The target was a bacterial ferritin, a member of the family of iron-storage proteins. The site lay across a helical surface and an adjoining loop, where aliphatic patches sat among charged side chains.

Target sequence: MSKSDLPFHYSDKRISDKMEAALNEQMMTEAAQAQAYLALGSWAEVNNYDGVADFFYKHSAEERNHMFKFLEYINERGGEAKIGAIPAPRDNPSDLESCIEDIWQHELDNSRKIYALVDLALEERDWATFNFLQWFVKEQIEEEALIGDLRDKFSLASREKQDNQNFYSFDRDMSNASQSGEIPREKSLDE

The starting binder was an antibody Fv: VH: QVQLQQPGAELVKPGASVKVSCKASGYTYINPSIYWVKQRPGQGLEWIGRIYLVIELVNYNQKFKGKATLTVDKSSSTAYMQLSSLTSEDSAVYYCAIYSSLPYYYDEYWGQGTSVTVSS VL: DIVMTQSQKFMSTSVGDRVSVTCKASQNIYRGLAWYQQKPGQSPKALIYSASNRFSGVPDRFTGSGSGTDFTLTISNVQSEDLAEYFCQQYYSETYTFGAGTKLELK

The predicted pose of the binder on its target:
Amino acid sequence: MSKSDLPFHYSDKRISDKMEAALNEQMMTEAAQAQAYLALGSWAEVNNYDGVADFFYKHSAEERNHMFKFLEYINERGGEAKIGAIPAPRDNPSDLESCIEDIWQHELDNSRKIYALVDLALEERDWATFNFLQWFVKEQIEEEALIGDLRDKFSLASREKQDNQNFYSFDRDMSNASQSGEIPREKSLDE
Amino acid sequence: QVQLQQPGAELVKPGASVKVSCKASGYTYINPSIYWVKQRPGQGLEWIGRIYLVIELVNYNQKFKGKATLTVDKSSSTAYMQLSSLTSEDSAVYYCAIYSSLPYYYDEYWGQGTSVTVSS
Amino acid sequence: DIVMTQSQKFMSTSVGDRVSVTCKASQNIYRGLAWYQQKPGQSPKALIYSASNRFSGVPDRFTGSGSGTDFTLTISNVQSEDLAEYFCQQYYSETYTFGAGTKLELK
């Protein structure tokens, strides 16, 4: 069989240079988010918010698994996943209220980044990447709902009597949420 | 060191277009973005829009849709803002700013500004 | 668009004083607020992000506070180099907006 009998001479790389760069950027974004959640977990533990700390440590591991999903996809499509430096997260929260509000902004920003990748995939008619990204679209819907619920519960607790009992009741509720199985999504991450 | 280089001044005629450059270097941001700001004398700051440098997606302030066009040349690490159909209302100082859009990694630096003067 | 209101256009102060610049958002922006300093003939410089976090190299005498709709930039022990215009900015929404600015002047 000669080479002229093959249907196509195809490049090993099945994503554009622009998409490869964008996916690598998001891979590193997930890694940086894992580092940020790890730092928040440590902060929460030092401040005796053990349920919040458990929640953040599990979220850190989840973001790390998100990084691996991007890494594997980039390499599978014949690109090269490029592991860069991750700087230290800049600041610890001053209190639990600021921490929860910052996480909400963080999750909104992450959703916007995922949607920007979807927009690029559609613009390039990169259907394989569009399909790959749908896992993250679904994941972000769930993450927004989770963090939004926690923020709303904290806001309600804050409006009532402002004392440490309300914050420690909230911390216990966070510990229960982290144990519910919503955090470890092994089947979702293995897809 | 983060550096943003903008031209100091542009003198242009009404009805023409101008393309203002913003060359960025020395940043180590994971997710870098550039946004543009207009400042008229004695007035505040108006946000024009942002461009994500890697994905090249642009978000515009609705007030500037049709007036401003944001692009980037990744090979030269240079962002551009084109202003079209210039009028005297477009005479202003225009700044670019580079920043990381990641919470907890937030960092931001501004260019020195470009003075655009629209006169006949 | 989210309107950012700085009701004080000018504030007079002396070196060593404590001064507070206020900013009000037209809706809840949580902690999605930054503060900027602009000296005459210079570009703006970022001071504060997330309502209270200092950018690198910003002196301790600059402190930000507040969340929701009401925000304050406090400058303790004012120095002559702090005489500038101060702007708040929200970045909670996809369209960023600035306050009109507050000029800090020598008494």

Residues marked HC or LC belong to its heavy or light chain, each numbered sequentially, and unmarked residues belong to ferritin. All structures were computed, and the binding changes reflect a model's assessment of each interface rather than measurements. Each variant was compared with the parent sequence, the best design up to that point.

LC R31Q, in CDR-L1, was predicted to diminish binding sharply. LC Arg31 had formed a salt bridge with Asp102 and rested against Ser98 and Glu101, whereas the glutamine variant could not be placed reliably. A positive charge probably mattered beside this acidic patch.

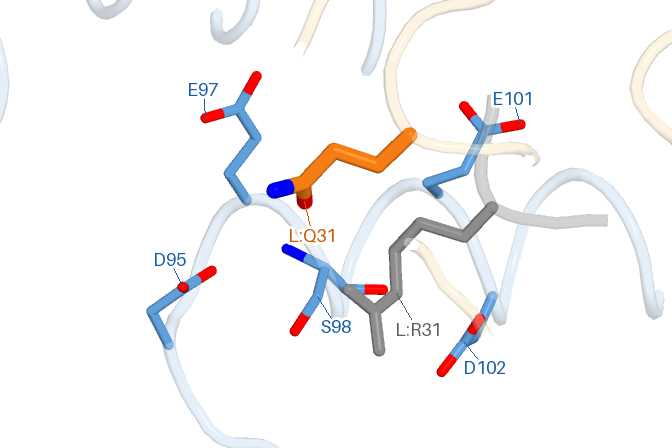
LC R31Q near Ser98, Glu101 and Asp102, with the old side chain in gray, the new one in orange and target residues in blue. These views use one predicted model apiece and draw its polar contacts as dashes; the description keeps to bonds found in a majority of the models.

With HC P103L, in CDR-H3, computed binding went up. The proline had packed only against His106, while leucine also reached Asp102 and Ile103, although HC Tyr104 lost its packing against Asp102. A branched aliphatic side chain seemed to fill this space better, and the variant became the parent sequence.

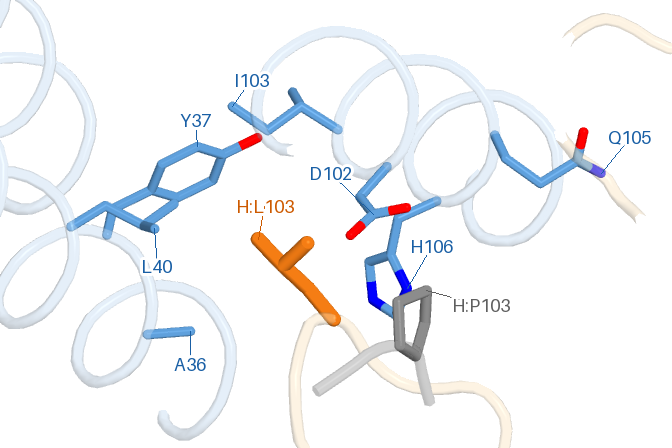
HC P103L with Asp102, Ile103 and His106.

HC N31R, in CDR-H1, was expected to reduce affinity severely. The asparagine had sat against Glu25 and Lys113, and arginine left the model without a dependable binding orientation. Despite the nearby glutamate, a long cationic side chain may have been crowded or repelled by Lys113.

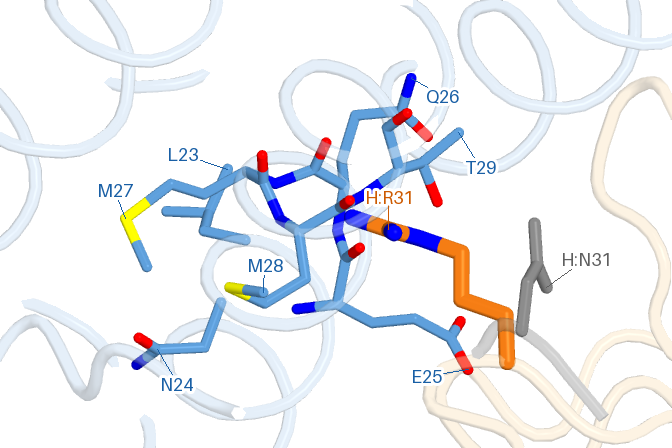
HC N31R, laid onto the parent's pose, near Glu25, Met28 and Thr29.

The modelled interface deteriorated greatly with HC D107W, in CDR-H3. The aspartate had paired with Arg90, but tryptophan found no stable partner. The antibody shifted, gaining some contacts through CDR-H3 while HC Ile30, HC Asn31 and HC Val54 parted from Met28, Lys113 and Ala21, respectively. Both lost charge and added bulk may have contributed.

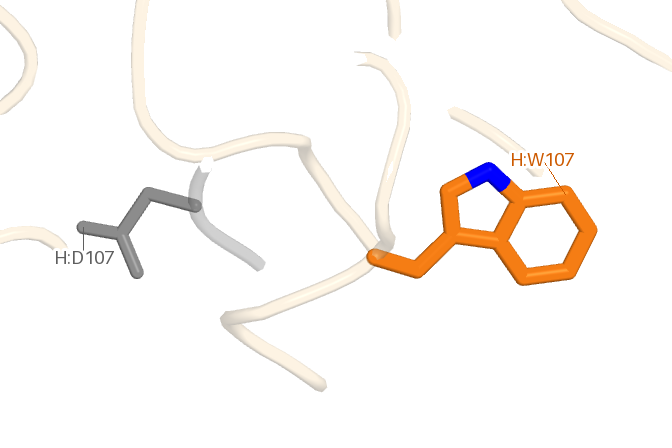
HC D107W, with the parent laid onto the new pose and no target residue close enough to be drawn.

For HC T28F, in CDR-H1, computed binding went down. Threonine had only grazed Pro87, whereas phenylalanine packed against both Ala85 and Pro87. HC Tyr104 gained a hydrogen bond to Asp102, but HC Tyr105 lost one to the Ala32 backbone. The added packing may have come at the expense of the neighboring CDR-H3 fit.

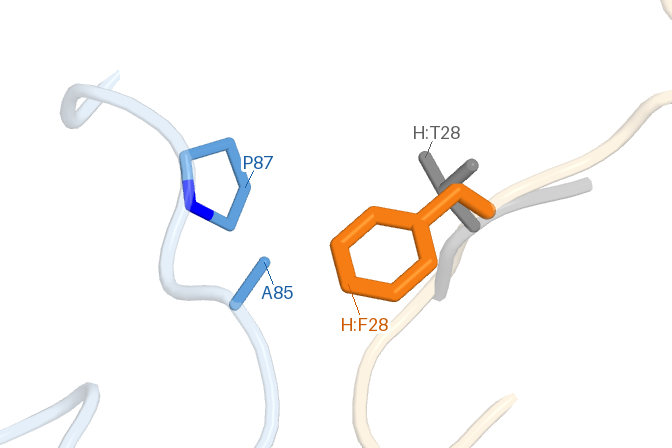
HC T28F beside Ala85 and Pro87.

HC Y104L, in CDR-H3, was predicted to boost binding. Tyrosine had lain against Leu40 and Pro93; leucine settled among Ala36, Leu40 and Pro89 and kept the main-chain hydrogen bond with Arg90. HC Leu103 also reached Leu40, and new hydrogen bonds joined HC Asn31 to Thr29 and LC Asn53 to Ser98. The nonpolar pocket apparently suited leucine better than the larger ring, and the replacement was carried forward.

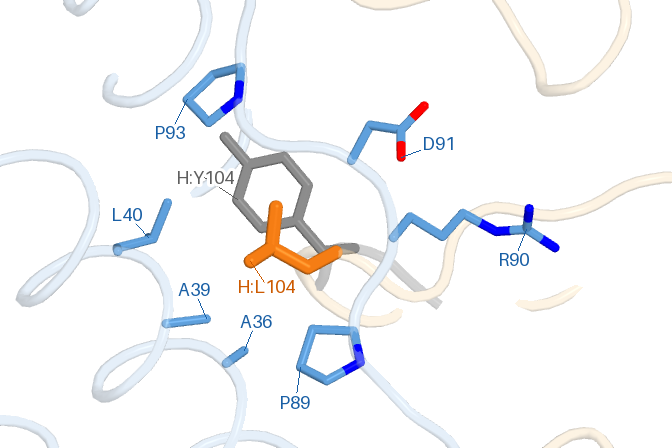
HC Y104L with Ala36, Leu40, Pro89, Arg90 and Pro93.

HC S101T, also in CDR-H3, left computed binding essentially unchanged. Both side chains hydrogen-bonded to Asp109, suggesting that the extra methyl group was accommodated without adding much. Serine was retained.

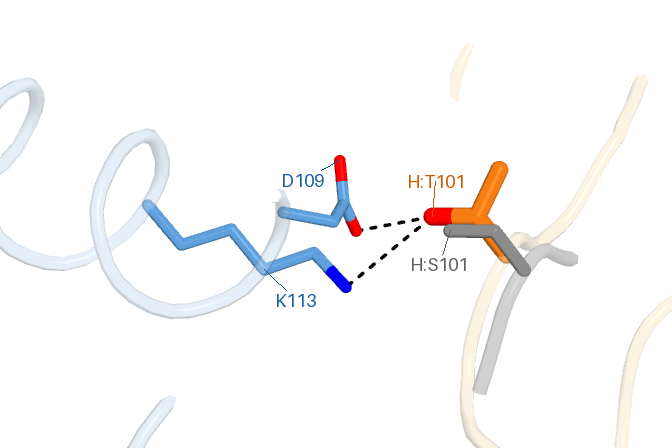
HC S101T near Asp109 and Lys113.

A large drop in computed binding followed HC I30A, in CDR-H1. Isoleucine had packed against Met28, while alanine merely brushed Glu25 and Thr29. A new backbone hydrogen bond from HC Asn31 to Glu25 did not compensate, which pointed to the hydrophobic contact with methionine as an anchor.

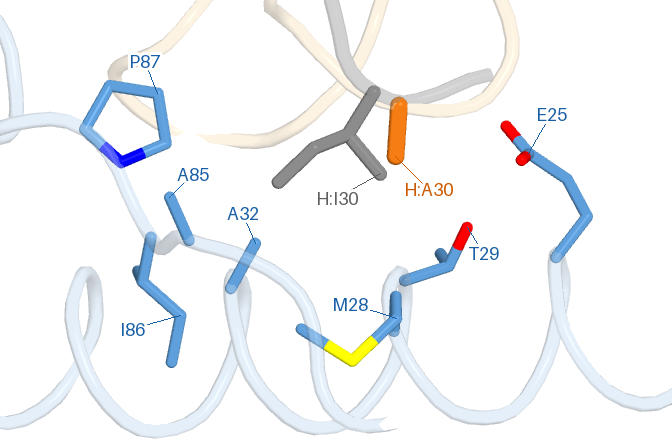
HC I30A near Glu25, Met28 and Thr29.

HC D107S was expected to reduce affinity. In this parent the aspartate made only marginal contact with Arg90, as did the serine, so direct contacts explained little. Elsewhere, HC Leu103 gained a backbone hydrogen bond to His106 and LC Asn53 lost its bond to Ser98. Together with the tryptophan variant, this suggested that negative charge near Arg90 helped even without a close salt bridge.

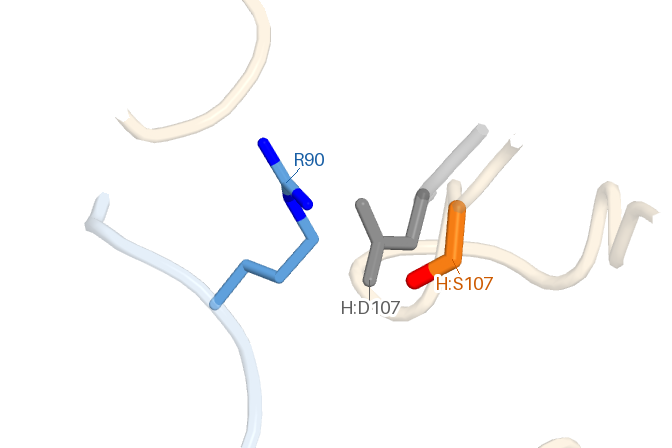
HC D107S beside Arg90.

With HC L104V, the modelled interface deteriorated. Valine kept leucine's contacts with Ala36, Leu40, Pro89 and Arg90, but HC Asn31 lost its hold on Glu25 and Thr29 as the light chain gained contacts at Asp95 and Ser98. Valine may have underfilled a pocket for which tyrosine was too large, slightly reseating the antibody.

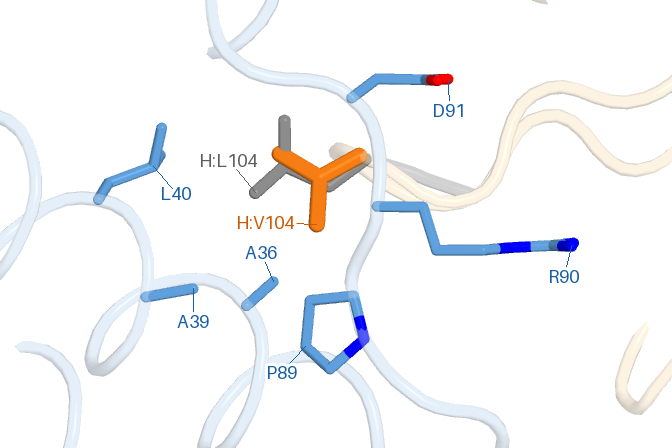
HC L104V with Ala36, Leu40, Pro89 and Arg90.

HC I55N, in CDR-H2, was predicted to diminish binding greatly. Isoleucine had covered the hydrophobic patch of Ala116, Leu117 and Leu120, whereas asparagine only skimmed Lys18, Ala22, Glu25 and Ala116. A polar amide of similar size was apparently a poor substitute on this surface.

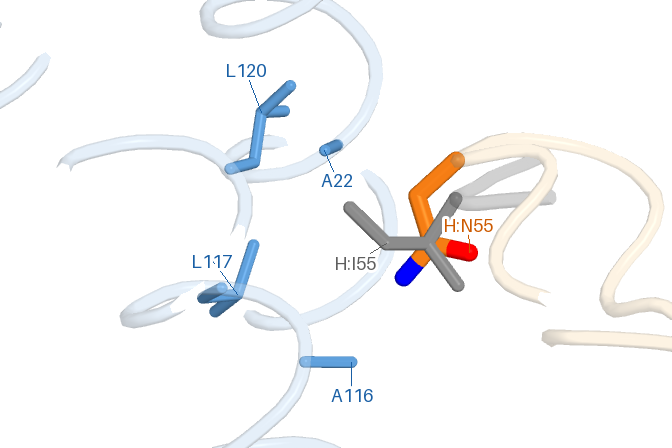
HC I55N near Ala116, Leu117 and Leu120.

HC L103V made no appreciable difference to computed binding. Valine gave up leucine's contacts with Tyr37 and Leu40, kept Ala36, Asp102, Ile103 and His106, and added packing and a backbone hydrogen bond at Gln33. The exchange appeared roughly even, and leucine stayed in the parent sequence.

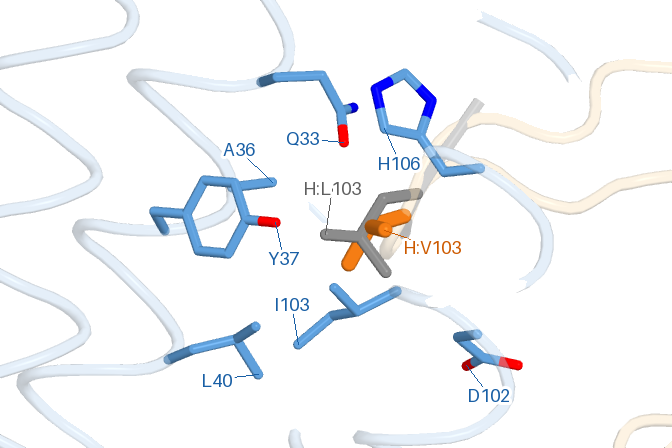
HC L103V among Gln33, Ala36, Tyr37, Leu40, Ile103 and His106.

After HC Y52L, in CDR-H2, expected affinity was about the same. Tyrosine had hydrogen-bonded to Asp109 and packed against Lys113, while leucine had just a glancing contact with Ala116. The contacts did not explain why this loss cost so little. The replacement was not adopted.

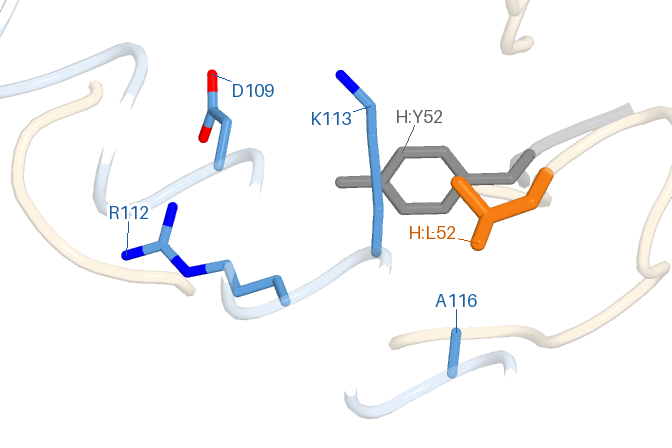
HC Y52L near Asp109, Lys113 and Ala116.

LC N53R, in CDR-L2, was expected to enhance affinity. Asparagine had hydrogen-bonded to Ser94, Ser98 and Asp102; arginine instead lay against Asp91 and bonded to the Asn92 backbone. HC Glu56 gained a salt bridge with Lys18, HC Ser101 switched from Asp109 to His106, and HC Tyr105 lost some contacts. Arginine's reach and charge plausibly suited the acidic loop, though the wider adjustments may have contributed. This variant became the parent sequence.

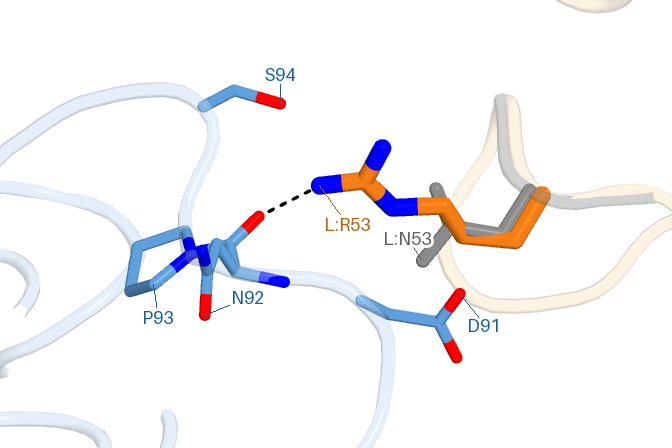
LC N53R, with the parent laid onto the new pose, beside Asp91, Asn92, Pro93 and Ser94.

Computed binding went down with HC Y106H, in CDR-H3. Both residues bonded to Arg90 through their backbone, so the direct contact offered no explanation. Light-chain contacts were rearranged, with LC Arg53 leaving Asp91 and LC Tyr92 leaving Gln105 as others formed. The tyrosine may have helped position the light chain indirectly.

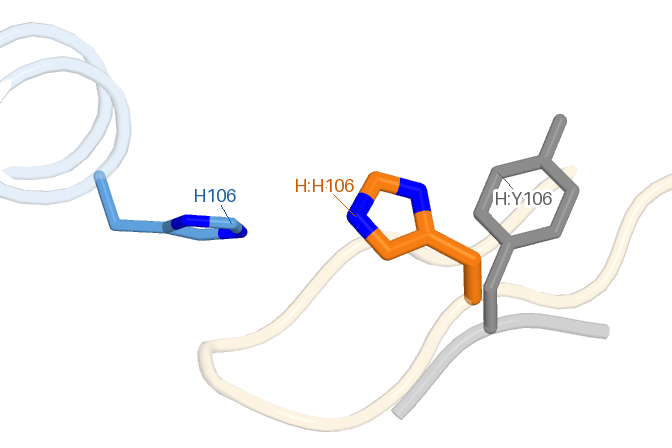
HC Y106H with the target's His106.

The modelled interface neither improved nor deteriorated noticeably with HC L57H, in CDR-H2. Histidine preserved leucine's packing against Ala116 and added a hydrogen bond to Asp119. Other gains and losses accompanied it, including loss of the bond between HC Tyr52 and Asp109, and these may have cancelled out. Leucine was kept.

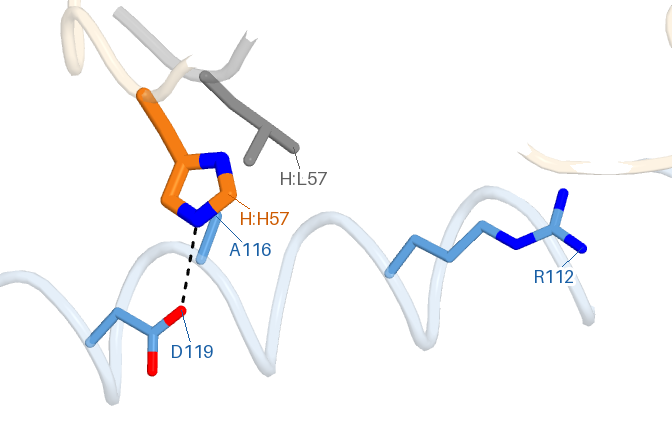
HC L57H near Arg112, Ala116 and Asp119.

The best design overall combined HC P103L/Y104L with LC N53R. It was predicted to bind far better than the starting antibody, and its interface was modelled with confidence.

Final sequence: VH: QVQLQQPGAELVKPGASVKVSCKASGYTYINPSIYWVKQRPGQGLEWIGRIYLVIELVNYNQKFKGKATLTVDKSSSTAYMQLSSLTSEDSAVYYCAIYSSLLLYYDEYWGQGTSVTVSS VL: DIVMTQSQKFMSTSVGDRVSVTCKASQNIYRGLAWYQQKPGQSPKALIYSASRRFSGVPDRFTGSGSGTDFTLTISNVQSEDLAEYFCQQYYSETYTFGAGTKLELK

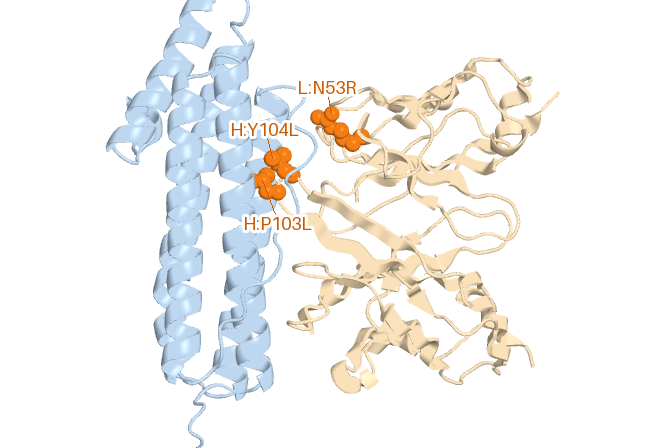
The final complex, with ferritin in pale blue, the antibody in pale orange and the side chains that differ from the start as orange spheres.

The predictions favored aliphatic side chains on three hydrophobic areas of this ferritin: HC Ile30 on Met28, HC Ile55 on Ala116, Leu117 and Leu120, and the CDR-H3 tip around Ala36. At that tip, HC position 103 accepted leucine or valine against Ile103 and His106, while HC position 104 preferred leucine to either tyrosine or valine between Leu40 and Pro89. Charge complementarity was also favored, with LC Arg31 by the acidic Glu101 and Asp102, LC Arg53 by Asp91, and HC Asp107 near Arg90. HC positions 52, 57 and 101 tolerated the replacements tested without predicted gain.

The predictions argued against shrinking HC Ile30, making HC Ile55 polar, or neutralizing LC Arg31 or HC Asp107. They also disfavored phenylalanine at HC position 28, arginine at HC position 31 and histidine in place of HC Tyr106. Side chains matched in size and charge to their surroundings fared best, and added contacts alone did not ensure better predicted binding.